Student: A lysine sits on a helix of our target, holo-[acyl-carrier-protein] synthase from Orientia tsutsugamushi, with loops from both chains of an antibody Fv gathered around it.

The target is: MIYGIGTDIIHIPRIEQLINKYSTKFINRILGKNEITIYQSLSIKQQTNFVAKRFAGKESVAKAIGTGITSSLLLRDIEILNNNLGKPIVYIPNAAKILLNNIKLTEYKIDISLSDDYPLAIAFTVISASI

The starting antibody is: VH: EVQLVESGGGLVQPGGSLRLSCAASGFTISDVGMNWVRQAPGKGLEWVGQITSTDDGGTTHYAESVKGRFTISRDDSKNSLYLQMNSLKTEDTAVYYCARDSLEYGSGILYWGQGTTVTVSS VL: DIVMTQTPLSLSVTPGQPASISCKSSQSLERPADKYALNWVLQKPGQSPQRLIYEASLRDSGVPDRFSGSGSGTDFTLKISRVEAEDVGVYYCMQNYKGYTFGQGTKLEIK

Backbone model:
Amino acid sequence: MIYGIGTDIIHIPRIEQLINKYSTKFINRILGKNEITIYQSLSIKQQTNFVAKRFAGKESVAKAIGTGITSSLLLRDIEILNNNLGKPIVYIPNAAKILLNNIKLTEYKIDISLSDDYPLAIAFTVISASI
Amino acid sequence: EVQLVESGGGLVQPGGSLRLSCAASGFTISDVGMNWVRQAPGKGLEWVGQITSTDDGGTTHYAESVKGRFTISRDDSKNSLYLQMNSLKTEDTAVYYCARDSLEYGSGILYWGQGTTVTVSS
Amino acid sequence: DIVMTQTPLSLSVTPGQPASISCKSSQSLERPADKYALNWVLQKPGQSPQRLIYEASLRDSGVPDRFSGSGSGTDFTLKISRVEAEDVGVYYCMQNYKGYTFGQGTKLEIK
């Protein structure tokens, strides 16, 4: 059963402008600590795409949950990290899991796809439950 | 509903072989990690090994105590998990549980079968 | 391998009284998003194991709210606020950070 879906499109130049204007302040609002480690290892061009994909990805996750980004679900609290095969894996905070449990969604899977083709980055999230 | 039914347990002599089966229903076995966990009489739980989902590469992993002697496989057409046990030792005597990971990535084992008993003795 | 150490290994508790079980891991179980790869599993007499708590603190569906999990890093605790007769069994902590490893188990009995 599909519980929810979310998609988000972001303009990469907008992310570049925000990075240039706010630097680490912006990055710390968007990325979690494990994502910051990856970000710091990337070239400047790769950094902008990484942040744009993560921004779009986290917005799409929040939409699929059904709340959007809120005081109980911050962008930096969602982490999107690749497994050994390069598949993006979504980690949501306990507060978000409590929200899902409150609506009786006790076993679920979150799948995400990320893509970019300058000047756009796109993300698509599906939350499915066991039947 | 999710169901896991183990079979194939029995009495076997040391050095012998035995194949355990776990019939799964209510889900597609290749979509999730599958485990074998055993419990020797009067002892605690011991993880034996797993086969990962197809999305995670379908790789097998084993506890050191069984590596080289036990083989985990699955048959997607029968929706079944298998444990081939070779060169059995008396310390392999246990109840063997089939166990399914949660669909939620990284949350651990959620469903357990009823177990099948393996006795290795002369 | 990650070693899981439980204390105590045995508890005898008067009904209605609290119980507490400690679990220590040989390395941190922290995952992204403030999650911990730690489960609590109960095996009642004559039954298969059943999961109670995942990610250190999240109760599975149908688990009474008198069960609570807490902890971080390497130190974790399962608490039962008021022990009932149906809580008898063996409690295991299990790490799922890298492979799976169980603690030795804690046998809970009623006085």

Tutor: That is target Lys97, paired with heavy Glu104 and light Glu55. Every structure and outcome here is computed, not measured. Numbering runs sequentially along each chain, without an antibody scheme. Antibody residues are marked heavy or light, and the rest are the target's. Each round mutates the parent, the best design so far, and only an improvement replaces it.

Student: Heavy Gly26 has no steady contact, while light Leu58, in CDR-L2, rests against Asn94 and Lys97. Is binding gained or reduced with heavy Gly26Trp/light Leu58Gln?

Tutor: Neither; predicted binding is about the same. The tryptophan grazes Ile131 and the glutamine only brushes Asn94. A new backbone hydrogen bond from heavy Phe27 to Ile131 may offset the lost packing.

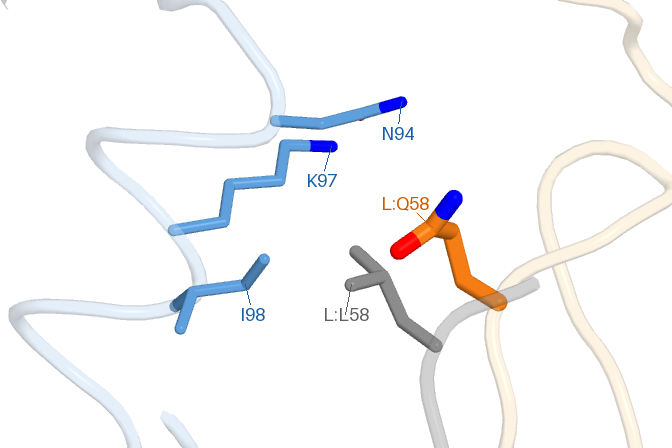
Light Leu58Gln, old side chain gray and new orange, with target Asn94, Lys97 and Ile98 in blue. These views use one predicted model apiece and draw its polar contacts as dashes; some don't hold up in repeat predictions, and the text doesn't count them.

Student: In CDR-L1, light Pro32 lies against Leu81 and Tyr91, and light Ala33 against Tyr91. How does binding shift, if at all, with light Pro32Ile/Ala33Gly?

Tutor: It probably shifts downward in the model. Both positions leave Tyr91 for the neighbourhood of Asn34, and heavy Glu104 loses its backbone bond to Tyr108. Removing proline while adding glycine may loosen the loop.

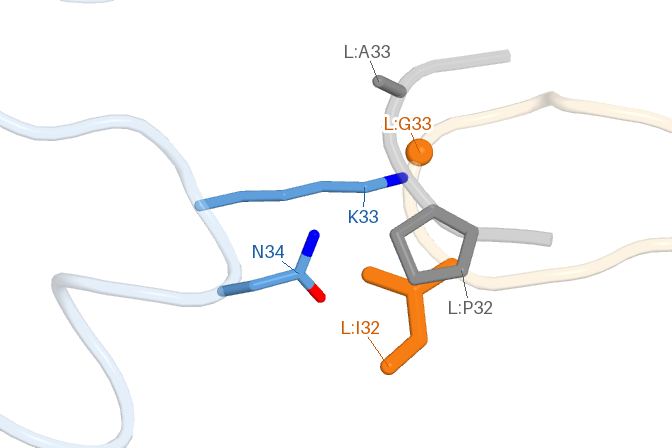
Light Pro32Ile/Ala33Gly near target Lys33 and Asn34, with the old binder overlaid on the new pose.

Student: Besides pairing with Lys97, heavy Glu104 in CDR-H3 lies against Tyr108 and bonds to it backbone to backbone. How would you characterise the impact of heavy Glu104Trp?

Tutor: The bound state is predicted to be greatly destabilised, and no reliable pose emerges. The charge is gone, and the bulky indole plausibly cannot fit beside the target strand.

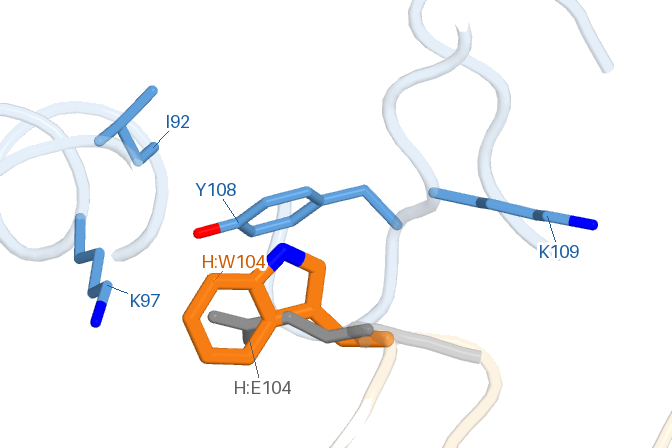
Heavy Glu104Trp with target Ile92, Lys97, Tyr108 and Lys109.

Student: In the same loop, heavy Arg100 forms a salt bridge with Glu107. Does heavy Arg100Thr strengthen the hold?

Tutor: No, predicted binding gets far weaker, and the antibody cannot be placed with confidence. Threonine is short and neutral, so losing that bridge is the likely cause.

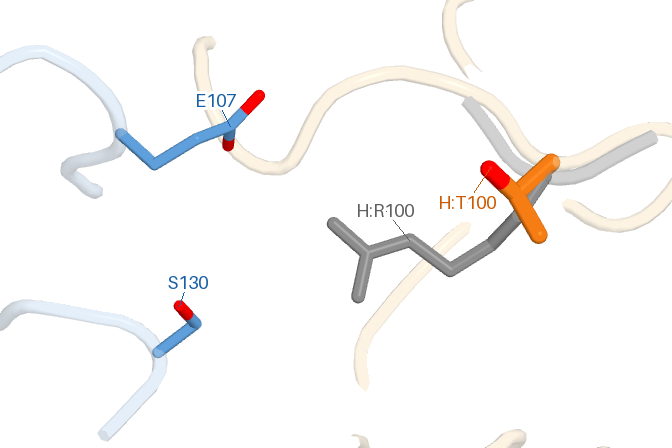
Heavy Arg100Thr with target Glu107 and Ser130.

Student: Heavy Asp101 only skims Glu107, and heavy Gly26, in CDR-H1, is free. How does heavy Gly26Arg/Asp101Lys alter recognition?

Tutor: Modelled recognition is essentially unchanged. The arginine brushes Ile131, and the lysine skims Glu107 without forming a salt bridge. Reversing a charge probably achieves little when contact is so faint.

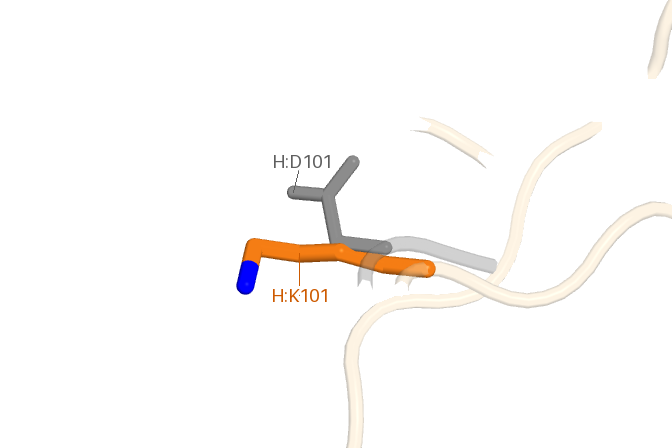
Heavy Asp101Lys, with no target residue close enough to draw.

Student: Light Glu55 pairs with Lys97, and light Leu58 leans on Asn94 and Lys97. Tell me whether light Glu55Tyr/Leu58Glu affects binding.

Tutor: It seems to: predicted binding improves, making this the parent. Light Glu58 takes over the bridge to Lys97, while the tyrosine just reaches Tyr91. Heavy Leu103 gains contact with Tyr108 as heavy Glu104 loses it, and light Asp34 bonds to Asn34. Relocating the acid may suit this arrangement, but neither mutation can be credited alone.

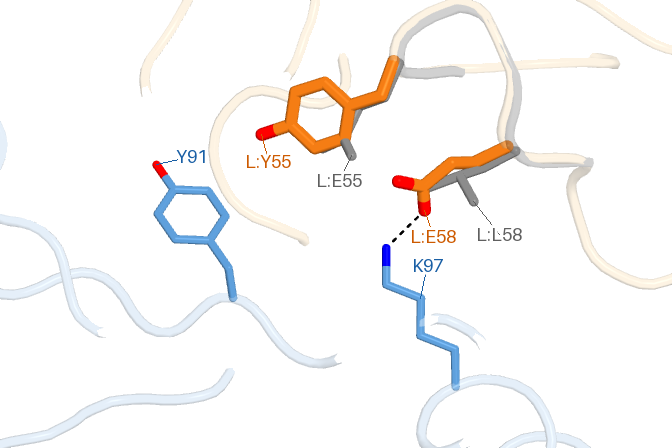
Light Glu55Tyr/Leu58Glu with target Tyr91 and Lys97, the old binder overlaid on the new pose.

Student: Now heavy Glu104 pairs with Lys97, and light Lys35 lies on Tyr91, close to that same positive charge. Light Tyr55 grazes Tyr91, and light Gly99 in CDR-L3 is free. Is binding gained or reduced with heavy Glu104Gln/light Lys35Ile/light Tyr55Glu/light Gly99Asn?

Tutor: Reduced, by prediction, and the pose moves. The glutamine bonds to Tyr108, the isoleucine stays on Tyr91, and the asparagine finds no partner. Light Glu55 reclaims Lys97 from light Glu58, while heavy Leu103 leaves Tyr108. These trades don't single out a cause.

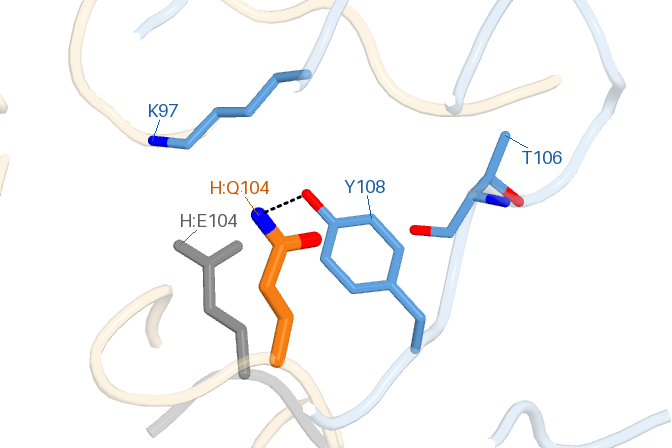
Heavy Glu104Gln with target Lys97, Thr106 and Tyr108.

Student: Take just heavy Glu104Gln/light Tyr55Glu, replacing that Lys97 bridge and the faint Tyr91 contact. How does binding shift?

Tutor: Computed binding shifts downward. The glutamine again bonds to Tyr108 and light Glu55 pairs with Lys97, but light Ala33 and light Lys35 both lose Tyr91. Perhaps that disturbance of CDR-L1 outweighs the new bonds.

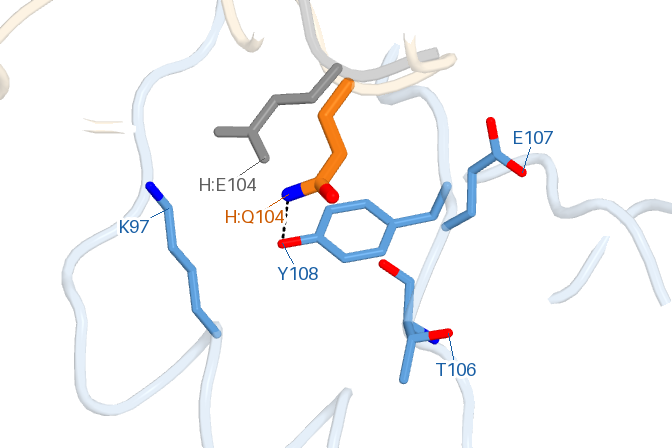
Heavy Glu104Gln with target Lys97, Thr106, Glu107 and Tyr108.

Student: Heavy Leu103 contacts Glu107 and Tyr108, its backbone bonding to the former. Light Lys35 lies on Tyr91, and heavy Asp31 and light Ala56 have no steady partners. What does heavy Asp31Glu/heavy Leu103Tyr/light Lys35Ser/light Ala56Gly do to the bound state?

Tutor: It is severely destabilised in the prediction, leaving no trustworthy pose. Tyrosine may crowd the strand where leucine fits, though any of the four mutations could contribute.

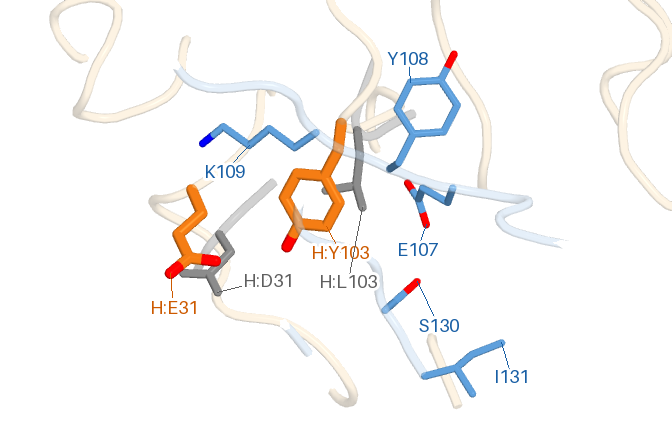
Heavy Leu103Tyr/Asp31Glu with target Glu107, Tyr108, Lys109, Ser130 and Ile131.

Student: Heavy Gly33 in CDR-H1 has no steady contact. Heavy Glu104 still pairs with Lys97, light Lys35 rests on Tyr91, and light Tyr55 grazes it. Does heavy Gly33Ala/heavy Glu104Gln/light Lys35Thr/light Tyr55Glu strengthen the hold?

Tutor: Yes, it strengthens predicted binding and becomes the parent. The glutamine lies against Tyr108 and bonds to it, including backbone to backbone. Light Glu55 takes the Lys97 bridge, light Glu30 pairs with Lys33, and light Pro32 settles on Glu79 and Tyr91. The threonine only brushes Ile92 and Lys97, and the alanine has no target partner.

Student: Why does that differ from heavy Glu104Gln/light Tyr55Glu alone?

Tutor: The difference lies with heavy Gly33Ala, light Lys35Thr or both. Removing a positive charge near Lys97 may help, but the round with isoleucine removes it too and fares worse. Threonine's smaller size may matter, or alanine may steady the loops from within.

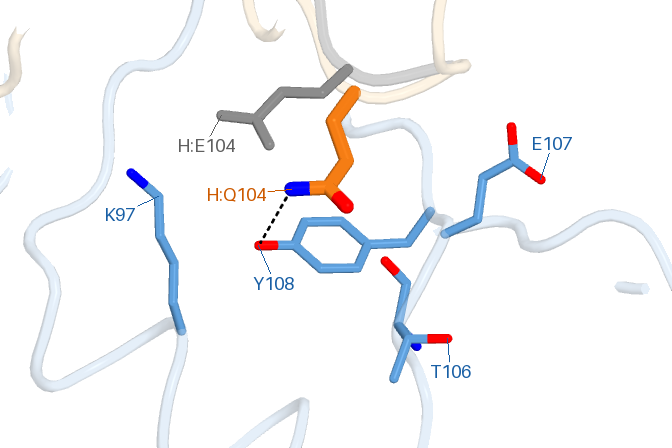
Heavy Glu104Gln beside target Lys97, Thr106, Glu107 and Tyr108.

Student: Heavy Gln104 now holds Tyr108, while light Glu58 bonds to Asn94 and lies against it and Lys97. How does heavy Gln104Ser/light Glu58Phe alter recognition?

Tutor: Predicted recognition stays much the same. Serine keeps the backbone pairing with Tyr108 and bonds to the backbone of Thr106. Phenylalanine covers Asn94, Lys97 and Ile98, but light Ser57 loses its bond to Asn94, so gains and losses may cancel.

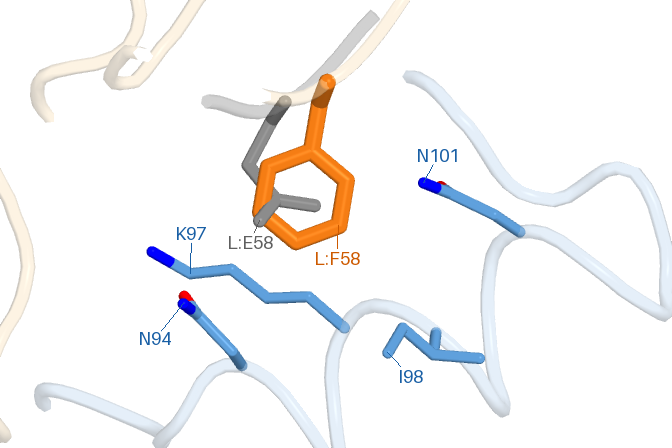
Light Glu58Phe with target Asn94, Lys97, Ile98 and Asn101.

Student: Heavy Leu103 sits against Glu107, and light Asp34 forms a salt bridge with Lys33. Tell me whether heavy Leu103Asp/light Asp34Tyr affects binding.

Tutor: It seems to: modelled binding weakens drastically, with no dependable pose. One mutation would put an acid beside Glu107 and the other removes a charge pair, so either could be responsible.

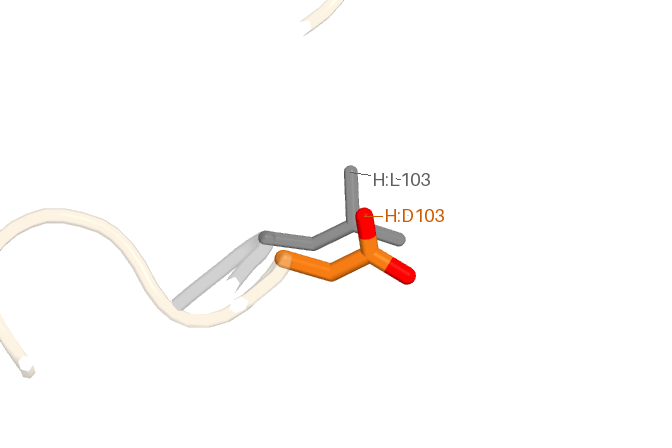
Heavy Leu103Asp, the old binder overlaid on the new pose, with no target residue close enough to draw.

Student: Light Pro32 touches Glu79, Leu81 and Tyr91, and light Glu58 touches Asn94 and Lys97. Is binding gained or reduced with light Pro32Val/Glu58Asn?

Tutor: Neither, according to the prediction. Valine keeps Tyr91 and meets Asn34, while asparagine keeps the bond to Asn94. Light Ala33 loses its hold on Glu79, Tyr91 and Ile92, perhaps balanced by new CDR-H2 contacts with Asn83 and Lys87.

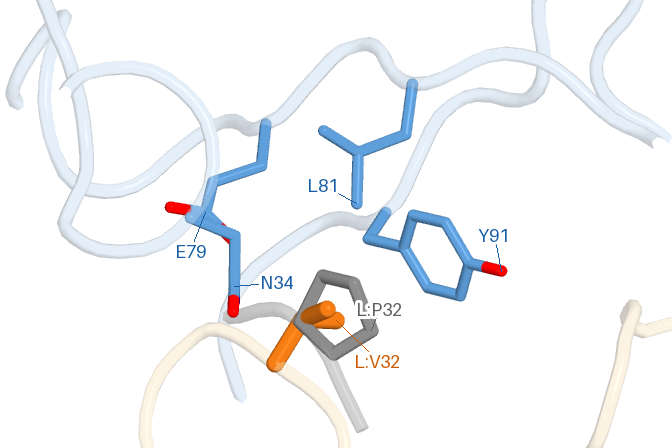
Light Pro32Val with target Asn34, Glu79, Leu81 and Tyr91.

Student: Heavy Asp56, in CDR-H2, grazes Asn83 and Leu85, and heavy Leu110, in CDR-H3, rests on Glu107. How would you characterise heavy Asp56Trp/Leu110Arg?

Tutor: The modelled bound state is slightly destabilised. Tryptophan lies against Asn83 and Ile89, but arginine merely brushes Thr106 and Glu107, forming no salt bridge. Losing the leucine's packing, and a bond from heavy Gln104 to Tyr108, may cost a little more than the tryptophan adds.

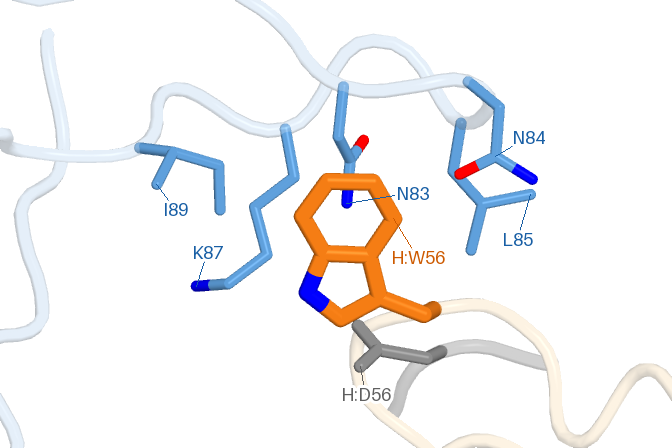
Heavy Asp56Trp with target Asn83, Asn84, Leu85, Lys87 and Ile89.

Student: Heavy Thr54, also in CDR-H2, makes no lasting contact. Does heavy Thr54Lys strengthen the hold?

Tutor: No, expected binding stays roughly where it is. The lysine finds no partner either. Heavy Asp56 gains a bridge to Lys87 while heavy Asp55 loses one to Lys109, plausibly an even trade.

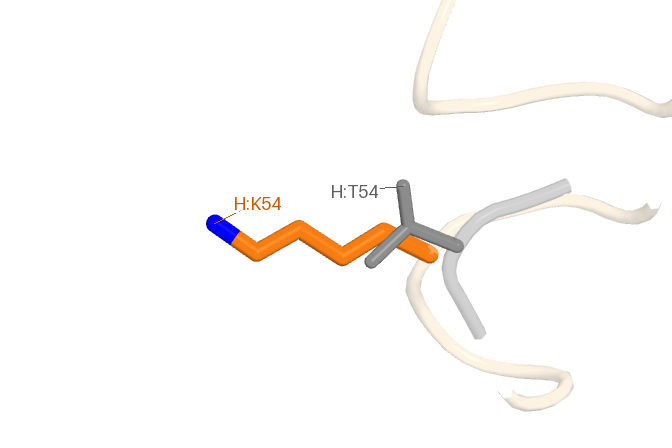
Heavy Thr54Lys, with no target residue close enough to draw.

Student: Heavy Gln104 both bonds to Tyr108 and lies against it. How does heavy Gln104Ser alone alter recognition?

Tutor: Computed recognition hardly changes. Serine gives up the packing but keeps the backbone pairing, and its hydroxyl bonds to the backbone of Tyr108. That suggests a small polar residue is enough here.

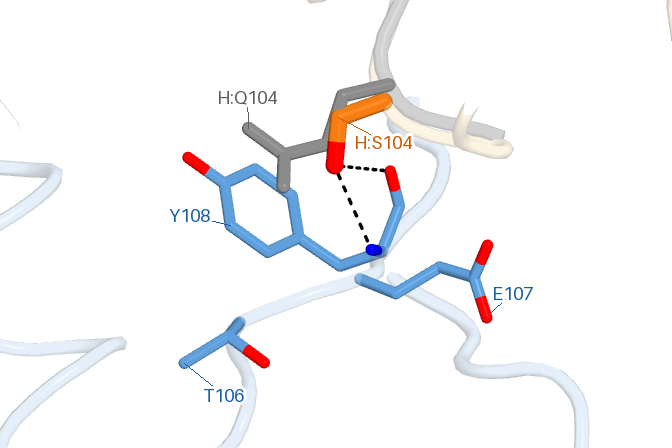
Heavy Gln104Ser with target Thr106, Glu107 and Tyr108.

Student: Light Glu58 bonds to Asn94 and lies along Lys97 without a salt bridge. Tell me whether light Glu58Leu affects binding.

Tutor: It seems to: predicted binding improves, and this becomes the parent. Leucine fits against Asn94, Lys97 and Ile98, while light Tyr54 gains a bond to Asn101 and the backbone of light Glu55 gains one to Asn94. With light Glu55 already pairing with the lysine, a nonpolar side chain probably suits this helix face. Phenylalanine also reaches Ile98 without a gain in its round, so shape may count too.

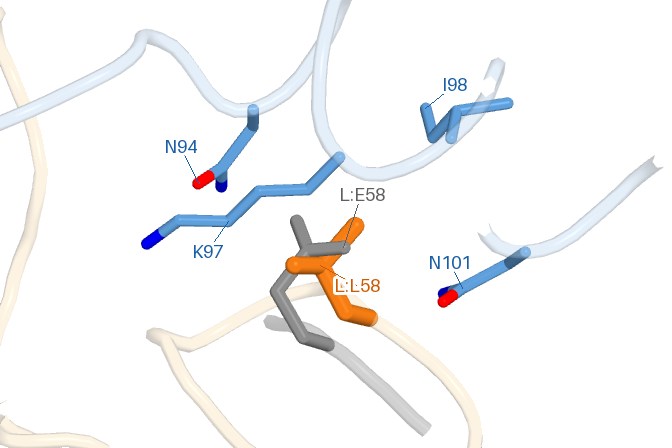
Light Glu58Leu with target Asn94, Lys97, Ile98 and Asn101.

Student: Heavy Gln104 now bonds to the backbones of Thr106 and Tyr108. Light Ala33 nestles against Tyr91, Ile92 and Pro93, its backbone bonding to Glu79. Is binding gained or reduced with heavy Gln104Trp/light Ala33Pro?

Tutor: Greatly reduced in the model, with no credible pose. Tryptophan alone at this position has a similar effect on the starting design, so bulk is a suspect. Proline also lacks the backbone hydrogen that the Glu79 bond presumably needs.

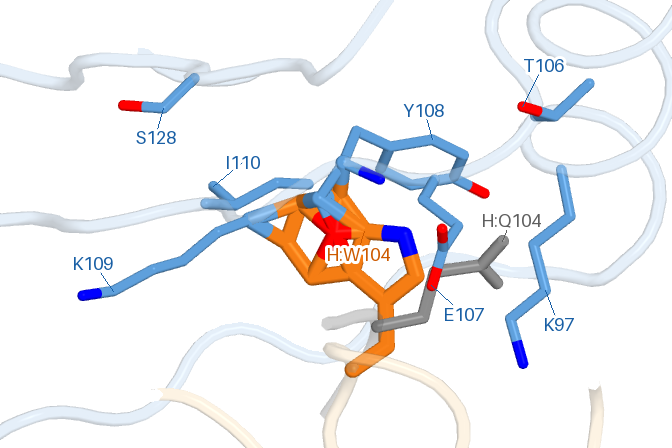
Heavy Gln104Trp with target residues including Lys97, Thr106, Glu107 and Tyr108.

Student: Heavy Asp55 forms a salt bridge with Lys109. How does binding shift with heavy Asp55Tyr?

Tutor: Predicted binding doesn't shift appreciably. Tyrosine bonds to Lys87 and lies along both Lys87 and Lys109, so contact with their long side chains apparently substitutes for the charge pair.

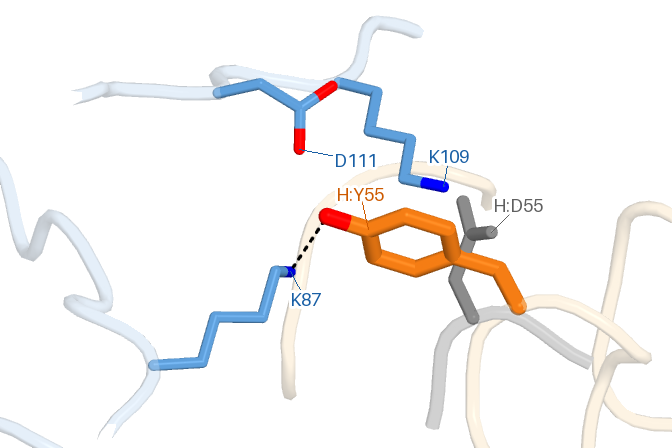
Heavy Asp55Tyr with target Lys87, Lys109 and Asp111.

Student: Which design is best overall?

Tutor: The parent made by light Glu58Leu, which has a confidently modelled interface and is predicted to bind far better than the start. Its net mutations are heavy Gly33Ala/heavy Glu104Gln/light Lys35Thr, since light positions 55 and 58 are back to their original residues.

Its sequence is: VH: EVQLVESGGGLVQPGGSLRLSCAASGFTISDVAMNWVRQAPGKGLEWVGQITSTDDGGTTHYAESVKGRFTISRDDSKNSLYLQMNSLKTEDTAVYYCARDSLQYGSGILYWGQGTTVTVSS VL: DIVMTQTPLSLSVTPGQPASISCKSSQSLERPADTYALNWVLQKPGQSPQRLIYEASLRDSGVPDRFSGSGSGTDFTLKISRVEAEDVGVYYCMQNYKGYTFGQGTKLEIK

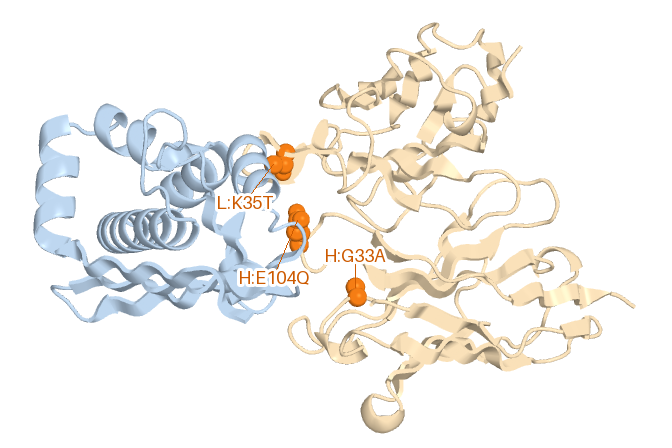
The whole final complex, target pale blue and binder pale orange, with side chains that differ from the start as orange spheres.

Student: So what does this target want from a binder?

Tutor: The predictions favor CDR-H3 lying along the strand at Glu107 and Tyr108. Heavy Arg100 supplies the positive charge, heavy Leu103 and heavy Leu110 supply packing, and glutamine or serine at heavy 104 pairs with the backbone. On the helix, they favor an acid at light 55 for Lys97 with leucine at light 58, in a design carrying threonine at light 35 and alanine at heavy 33. In CDR-L1, compact residues at light 32 and 33 cover Tyr91, and acids at light 30 and 34 meet Lys33.

Heavy 26, 54, 55 and 101 tolerate the substitutions tried. The predictions argue most clearly against tryptophan at heavy 104 and against losing heavy Arg100. Less certainly, because those mutations come in combinations, they also disfavor replacing heavy Leu103 or pulling CDR-L1 off Tyr91.